# Mutating a minibinder against a STAS/SEC14 domain-containing protein

A surface that mixes exposed hydrophobic side chains with carboxylates poses a chemical problem: a binder must cover the nonpolar groups while leaving the acids either solvated or paired. Here an 89-residue minibinder faces such a site on a STAS/SEC14 domain-containing protein from Bacteroidota. All structures and changes in binding are computed, not measured.

Target sequence: MNQIARIENADGDVYAILSYQPSLNYLLMKWIGFCTDEELKQATLHMLKWQQTEGDPYNCRVHVHDTKEFDVAWVDTVDWIVNDFFDKAYDAGLRLNISVLSPDLFSKLSSEALFQQLGSKVPTQLFETLEAAESWIRNNGSTLNS

Starting binder: SREKDRLLNKVKGIRYLLKRYRDALEAGEDVEKYGEDPELLSKEEKRELLSDPDKLAEYVKEEGLDELTPEEQQEFFGIIKEIIDRFMQ

The two are predicted to dock like this:
């Protein structure tokens, strides 16, 4: 796992950690604690920048969001994710979005809202653990290569 | 303040939960899962807070809601009242 960035709020607290997993070829965002919708969008744009610059060299087609420690209702960002971020990230090679679910009810409901979006260019899949997500990528990730 | 941002985010979460409740009710689906959120107050707790100014003031202080403006506090308790009205009627 190669750490790319630690993303801090204005108070200097890390709320997101961006990493690349070379063995399974996915980009990981680990979300920690609380952030605002604007901070969520700012961290997500770090993923877009990486995908636009490194997506082709690595042939990376999968993003994983680990929300196990995430305590945020982010449902109001779902339309932006689907209609702006996924549109641009798809053009940069993204083909699958994965959410590892939070025990926090509002964060979990937000992930389900994203999963349920009809017509999204990038489909979302949900897993209870990172290990389950990695098992799925190992067994199915080759079908995303093009 | 970040405390205010956290409280406003909780309001957003509750508002979305109520939307899911309303959508499920209109679709004829099971709505009970939306009433079991451990972050939500019980019906009795919501009634008590809305009917007793001293209990409301205590709740506001204990939950840090005093970081919200009076208008934001009124919005929060309006959402709680909507939850109570749906389960009591």
């Amino acid at each position: 796992m190669n750490q790319i960035a630690r993303i801090e709020n204005a108070d200097g607290d890390v709320y997101a950690i961006l990493s690349y997993q070379p063995s399974l070829n996915y980009l990981l965002m680990k979300w920690i604690g609380f952030c605002t919708d604007e901070e969520l969008k700012q961290a997500t744009l770090h993923m877009l920048k990486w995908q636009q610059t490194e997506g082709d060299p690595y042939n990376c087609r999968v993003h994983v969001h680990d929300t196990k420690e995430f305590d945020v209702a982010w449902v109001d960002t779902v339309d932006w994710i689907v209609n702006d971020f996924f549109d641009k990230a798809y053009d940069a090679g993204l083909r699958l979005n994965i959410s590892v679910l939070s025990p926090d009810l509002f964060s979990k409901l937000s992930s389900e809202a994203l999963f349920q979006q009809l017509g999204s260019k990038v489909p979302t899949q949900l897993f209870e653990t990172l290990e389950a997500a990695e098992s799925w990528i190992r067994n199915n990730g080759s079908t995303l290569n093009s | 303040s970040r405390e205010k941002d956290r409280l406003l985010n909780k309001v957003k979460g509750i508002r979305y939960l109520l939307k899911r409740y309303r959508d499920a009710l209109e679709a004829g689906e099971d709505v009970e899962k939306y009433g079991e959120d451990p972050e939500l107050l019980s019906k009795e707790e919501k009634r008590e807070l809305l009917s007793d100014p001293d209990k409301l003031a205590e709740y506001v202080k204990e939950e840090g809601l005093d970081e919200l403006t009076p208008e934001e506090q009124q919005e929060f308790f309006g959402i709680i009242k909507e939850i109570i009205d749906r389960f009591m009627q």

Initially, helix 1 of the binder forms the interface. Its R2, D5, R6 and N9 gather around target F34, while its R2 and K12 form salt bridges with target E39 and D37, respectively. Binder I14 meets target F106, and binder Y16 rests against target V75 and L109.

## R2F and Y16V

The first candidate models R2F with Y16V, and the pair appears to impair binding severely. Binder R2 loses the charge that pairs with target E39, and valine has less reach than tyrosine toward target V75 and L109. Either could matter, but no reliable binding geometry emerges to distinguish them.

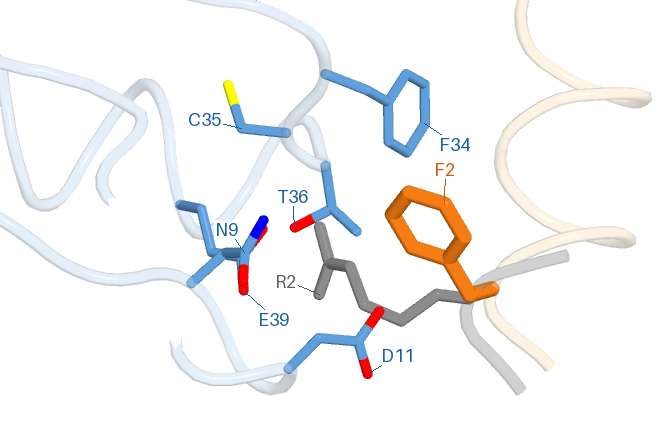
R2F beside target F34 and E39, with the old side chain gray, the new one orange and target residues blue. Dashes in these pictures mark polar contacts in a single prediction; the description keeps to bonds found in a majority of the models.

## D5E and Q74Y

If D5E and Q74Y were made, binding would probably be little changed. Glutamate preserves the binder's charge and its contacts with target F34 and T36, and neither residue at binder position 74 engages the target steadily. Binder L17 gains contact with target L105 and F106, without evident benefit. The starting design is retained.

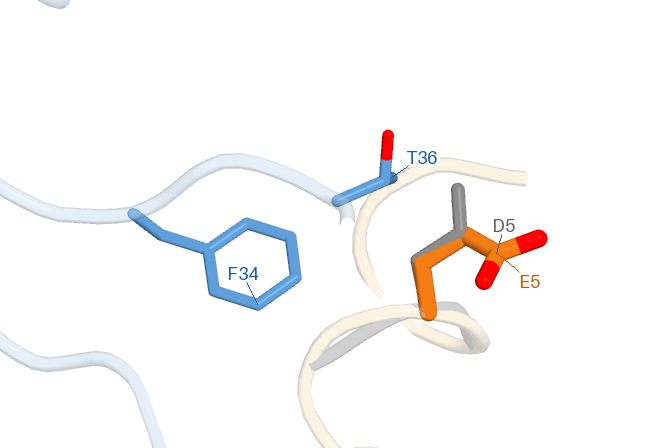
D5E beside target F34 and T36.

## N9I and K12R

In the N9I and K12R variant, predicted binding is far weaker than in the starting design. Isoleucine cannot reproduce the side-chain hydrogen bond from binder N9 to the backbone of target A73, whereas arginine keeps the charge that pairs with target D37. This casts suspicion on N9I, although the complex is too uncertain to inspect.

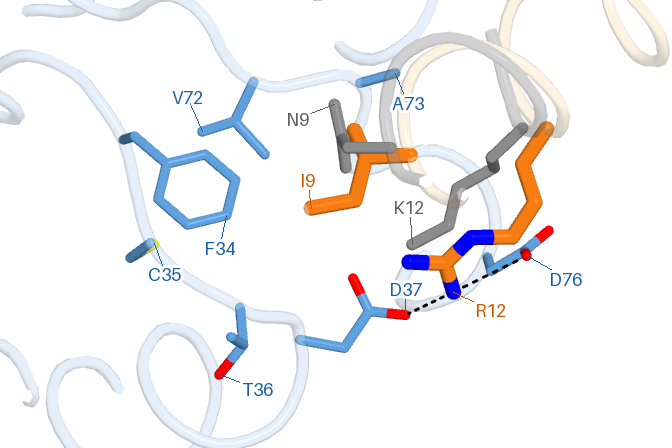
N9I and K12R with target F34, D37, A73 and D76.

## Q74Y and F76R

Modeled together, Q74Y and F76R appear to enhance binding greatly. Neither helix 4 position previously holds a steady contact. Now binder Y74 leans on target L105, although binder R76 has no regular partner.

The binder also repositions. Its K10 gains a hydrogen bond to the backbone of target D71 and a salt bridge with target D104, and its P70 meets target P103. The benefit may therefore be indirect, arising from a placement that suits the acidic surface. This candidate becomes the best design so far, and both mutations carry forward.

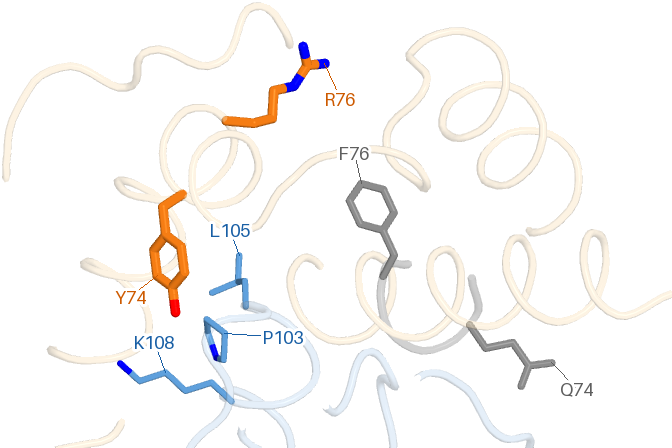
Q74Y and F76R with target P103, L105 and K108, the old binder superimposed on the new pose.

## Y16V and Q73F

With Y16V and Q73F, binding would probably be badly compromised. Binder V16 keeps target V75 but loses target L109. Binder Q73 hydrogen-bonds to target D104 and the backbone of target L105, whereas phenylalanine merely grazes target F106. The binder shifts, losing the recently gained interactions of its K10 and P70. Both reduced nonpolar coverage and lost hydrogen bonds plausibly contribute.

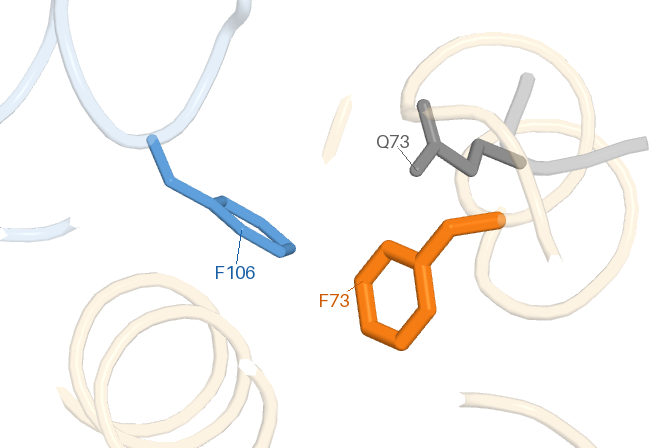
Q73F near target F106, the old binder superimposed on the new pose.

## K12N and Y74I

The K12N and Y74I variant is predicted to bind far more weakly than the best design so far. Neutral asparagine gives up the salt bridge to target D37, and isoleucine loses touch with target L105. As the binder moves, its R15 pairs with target D76, but its K10 hydrogen bond and P70 packing disappear. The rearrangement may matter more than either local loss.

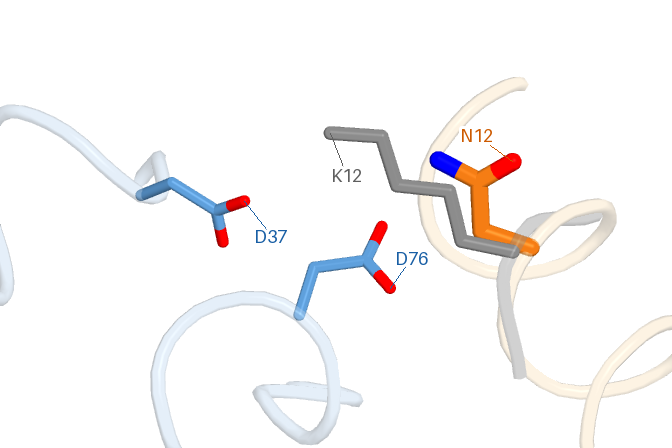
K12N near target D37 and D76.

## D5E and I14M

This candidate combines D5E with I14M and appears to leave binding essentially unaffected. Binder E5 still lies against target F34 and T36, and methionine takes over isoleucine's contact with target F106. Minor packing changes occur elsewhere, but both mutations conserve their chemical character, which may explain the tolerance. Neither is kept.

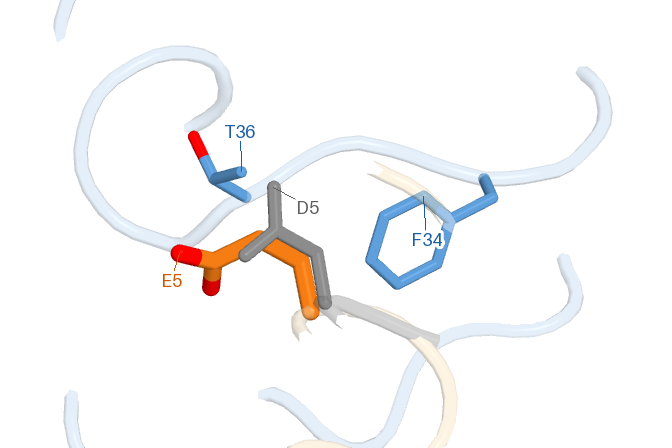
D5E with target F34 and T36.

## I14M and I80P

If I14M and I80P were introduced, binding would probably suffer greatly. Binder M14 now only brushes target F106, and binder position 80 has no steady contact before or after. Nearby, however, binder K81 loses target L105 and L109, and binder Q73 loses target F106. Since I14M is tolerated alongside D5E, a reasonable inference is that proline, lacking a backbone amide hydrogen, disturbs helix 4.

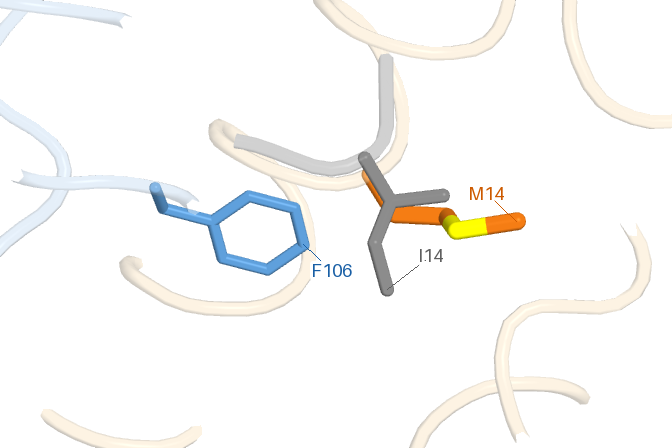
I14M beside target F106.

## Y16F and L17F

In the Y16F and L17F variant, computed binding is weaker than in the best design so far. Without its hydroxyl, binder residue 16 retains target V75 but loses target L109. Binder F17 adds target L105 to leucine's contacts with target F106 and L109. Broader contact at one position thus does not ensure a better interface, though the two effects cannot be separated.

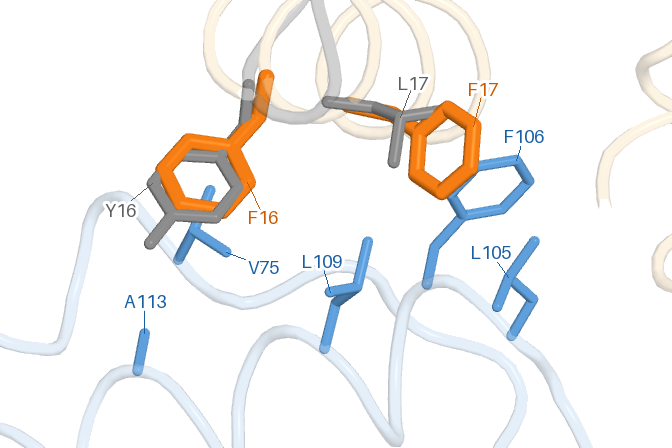
Y16F and L17F with target V75, L105, F106 and L109.

## K10D and M88T

Modeling K10D with M88T suggests a severe loss of binding. Aspartate replaces a lysine that links the backbone of target D71 to the carboxylate of target D104, and its negative charge is likely unwelcome there. Binder T88 loses only a glancing contact with target Q116. The binder shifts and its P70 disengages, while a new salt bridge from its R6 to target D71 apparently fails to compensate.

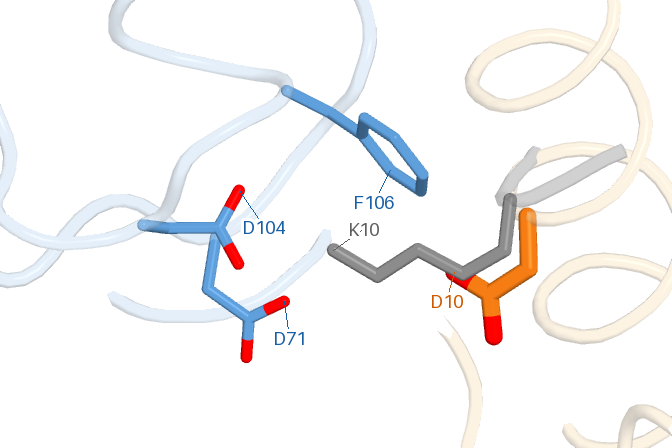
K10D near target D71, D104 and F106.

## R6S and Y74M

Were R6S and Y74M made, binding would probably stay much the same. Serine still touches target F34, while methionine only skims target L105, where tyrosine packs more fully. Neither the arginine's charge nor the aromatic ring seems essential. The best design so far stands.

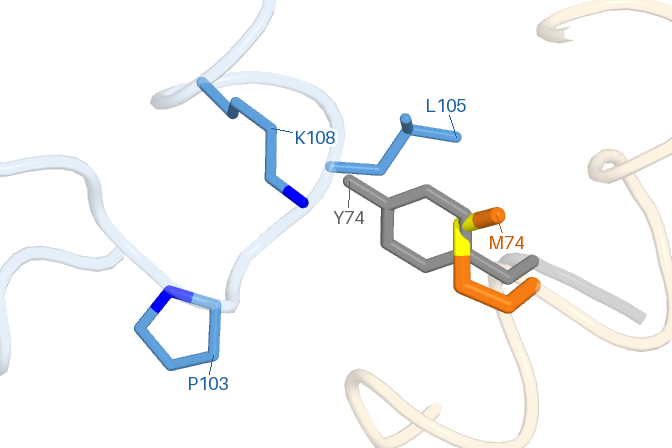
Y74M with target P103, L105 and K108.

## E63M and Y74Q

The E63M and Y74Q variant is expected to bind about as strongly as the best design so far, and is not adopted. Binder position 63, in helix 3, has no steady target contact in either form. Restoring binder Q74 removes its packing against target L105 at little apparent cost. This hints that F76R matters more than Q74Y in the earlier gain, although F76R is never examined alone.

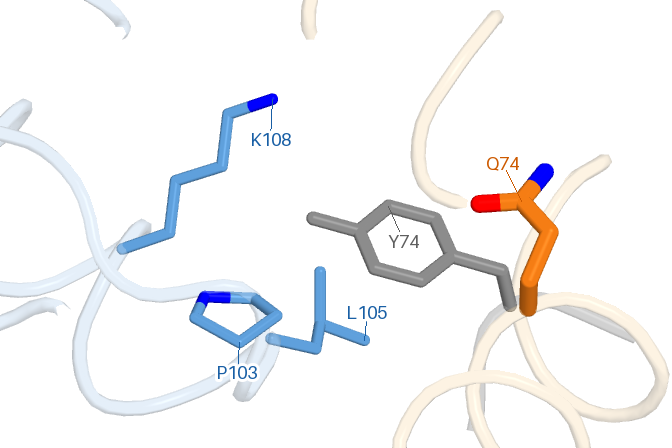
Y74Q with target P103, L105 and K108.

## R6M and I14L

Here R6M accompanies I14L, and binding appears largely unaffected. Methionine lies against target F34 as arginine does, again suggesting that this contact needs no charge. Leucine makes lighter contact with target F106 than isoleucine, while binder K10 gains contact with that ring. Neither mutation carries forward.

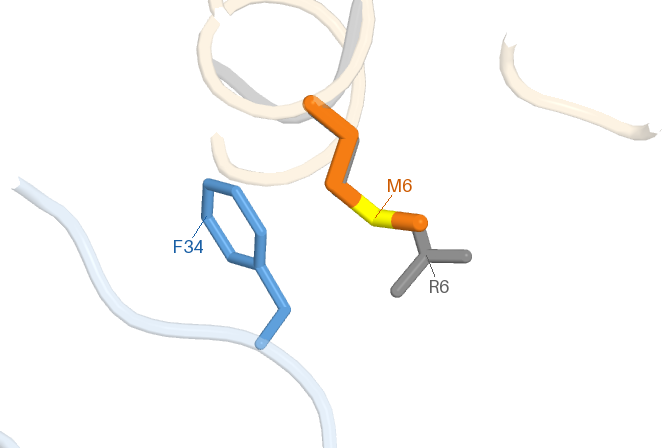
R6M beside target F34.

## R15K and K46I

If R15K and K46I were made, binding would probably improve. Neither binder position 15, in helix 1, nor position 46, in helix 2, touches the target consistently before or after, so the contacts do not explain the gain. Both mutations join the best design so far.

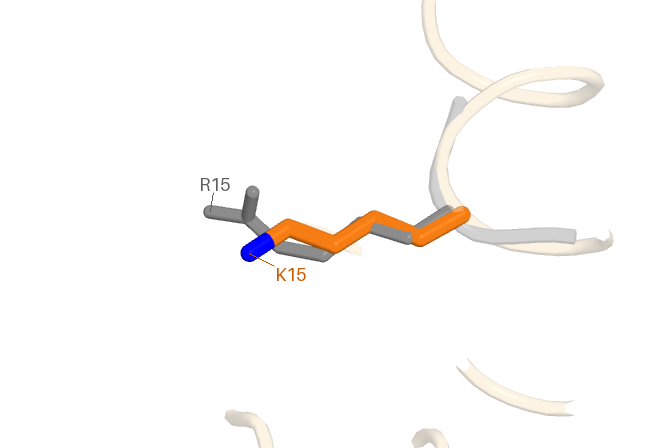
R15K, with no target residue near enough to be drawn.

## N9I and L17V

In the N9I and L17V variant, modeled binding is weaker than in the best design so far. Binder I9 keeps asparagine's packing and adds target T36, but forfeits the hydrogen bond to target A73. The shorter binder V17 retains target F106 and loses target L109, which binder Y16 also releases. Both the missing hydrogen bond and the thinner packing could contribute.

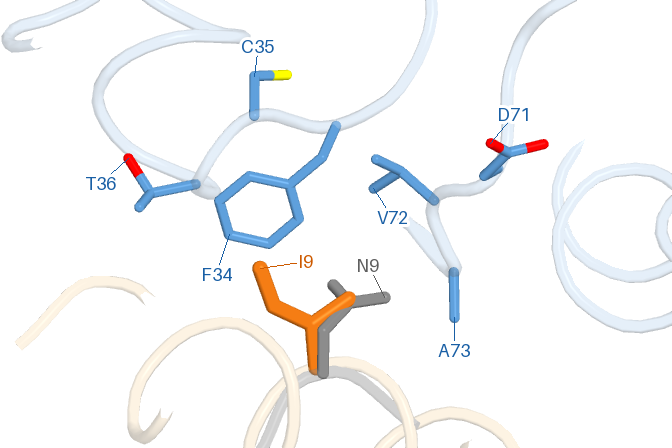
N9I among target F34, T36, V72 and A73.

## R6K and K12A

The pairing of R6K with K12A appears to leave binding about the same, and is not retained. Binder K6 maintains contact with target F34. Binder A12 surrenders the salt bridge to target D37 and only grazes target V75 and D76, while binder R2 loses packing against target N9 and D11. That salt bridge seems dispensable here, so its loss alone is unlikely to explain the result for K12N with Y74I.

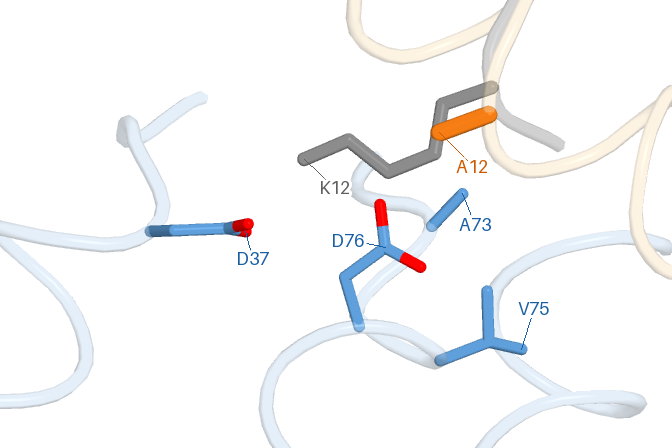
K12A near target D37, V75 and D76.

## The resulting design and the target's preferences

The best design overall carries R15K, K46I, Q74Y and F76R, and is predicted to bind far better than the starting design, with a confidently modeled interface.

Final binder: SREKDRLLNKVKGIKYLLKRYRDALEAGEDVEKYGEDPELLSKEEIRELLSDPDKLAEYVKEEGLDELTPEEQYERFGIIKEIIDRFMQ

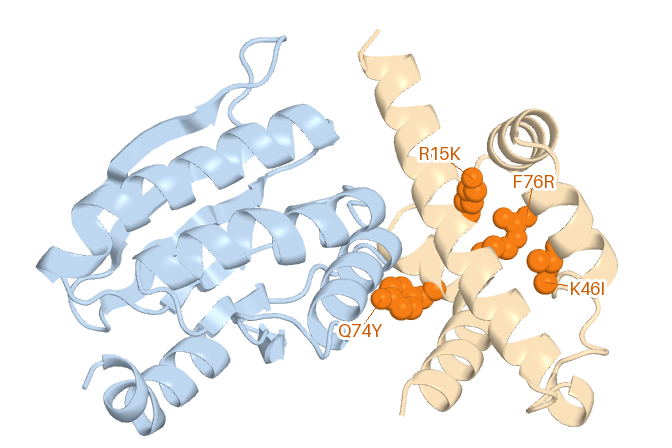
The final complex, with the target pale blue, the binder pale orange and the mutated side chains as orange spheres.

The predictions favor an interface shared between binder helices 1 and 4. Its polar anchors appear to be binder N9, an amide facing the backbone of target A73; binder K10, a cation linking target D71 and D104; and binder Q73, an amide engaging target D104 and the L105 backbone. Binder R2 and K81 add salt bridges to the surrounding acids. Binder I14, Y16, L17 and F77 cover the hydrophobic surface formed by target V75, L105, F106 and L109, with tyrosine at 16 and leucine at 17 favored among the combinations examined.

Binder positions 5, 6, 12, 14 and 74 tolerate some substitutions, and positions without steady target contact are also worth exploring. Because the mutations come in pairs, individual preferences remain inferences. Within that limit, the predictions favor avoiding an acid at binder position 10, nonpolar replacements for its amides at 9 and 73, shorter side chains at 16 and 17, and proline in the middle of helix 4.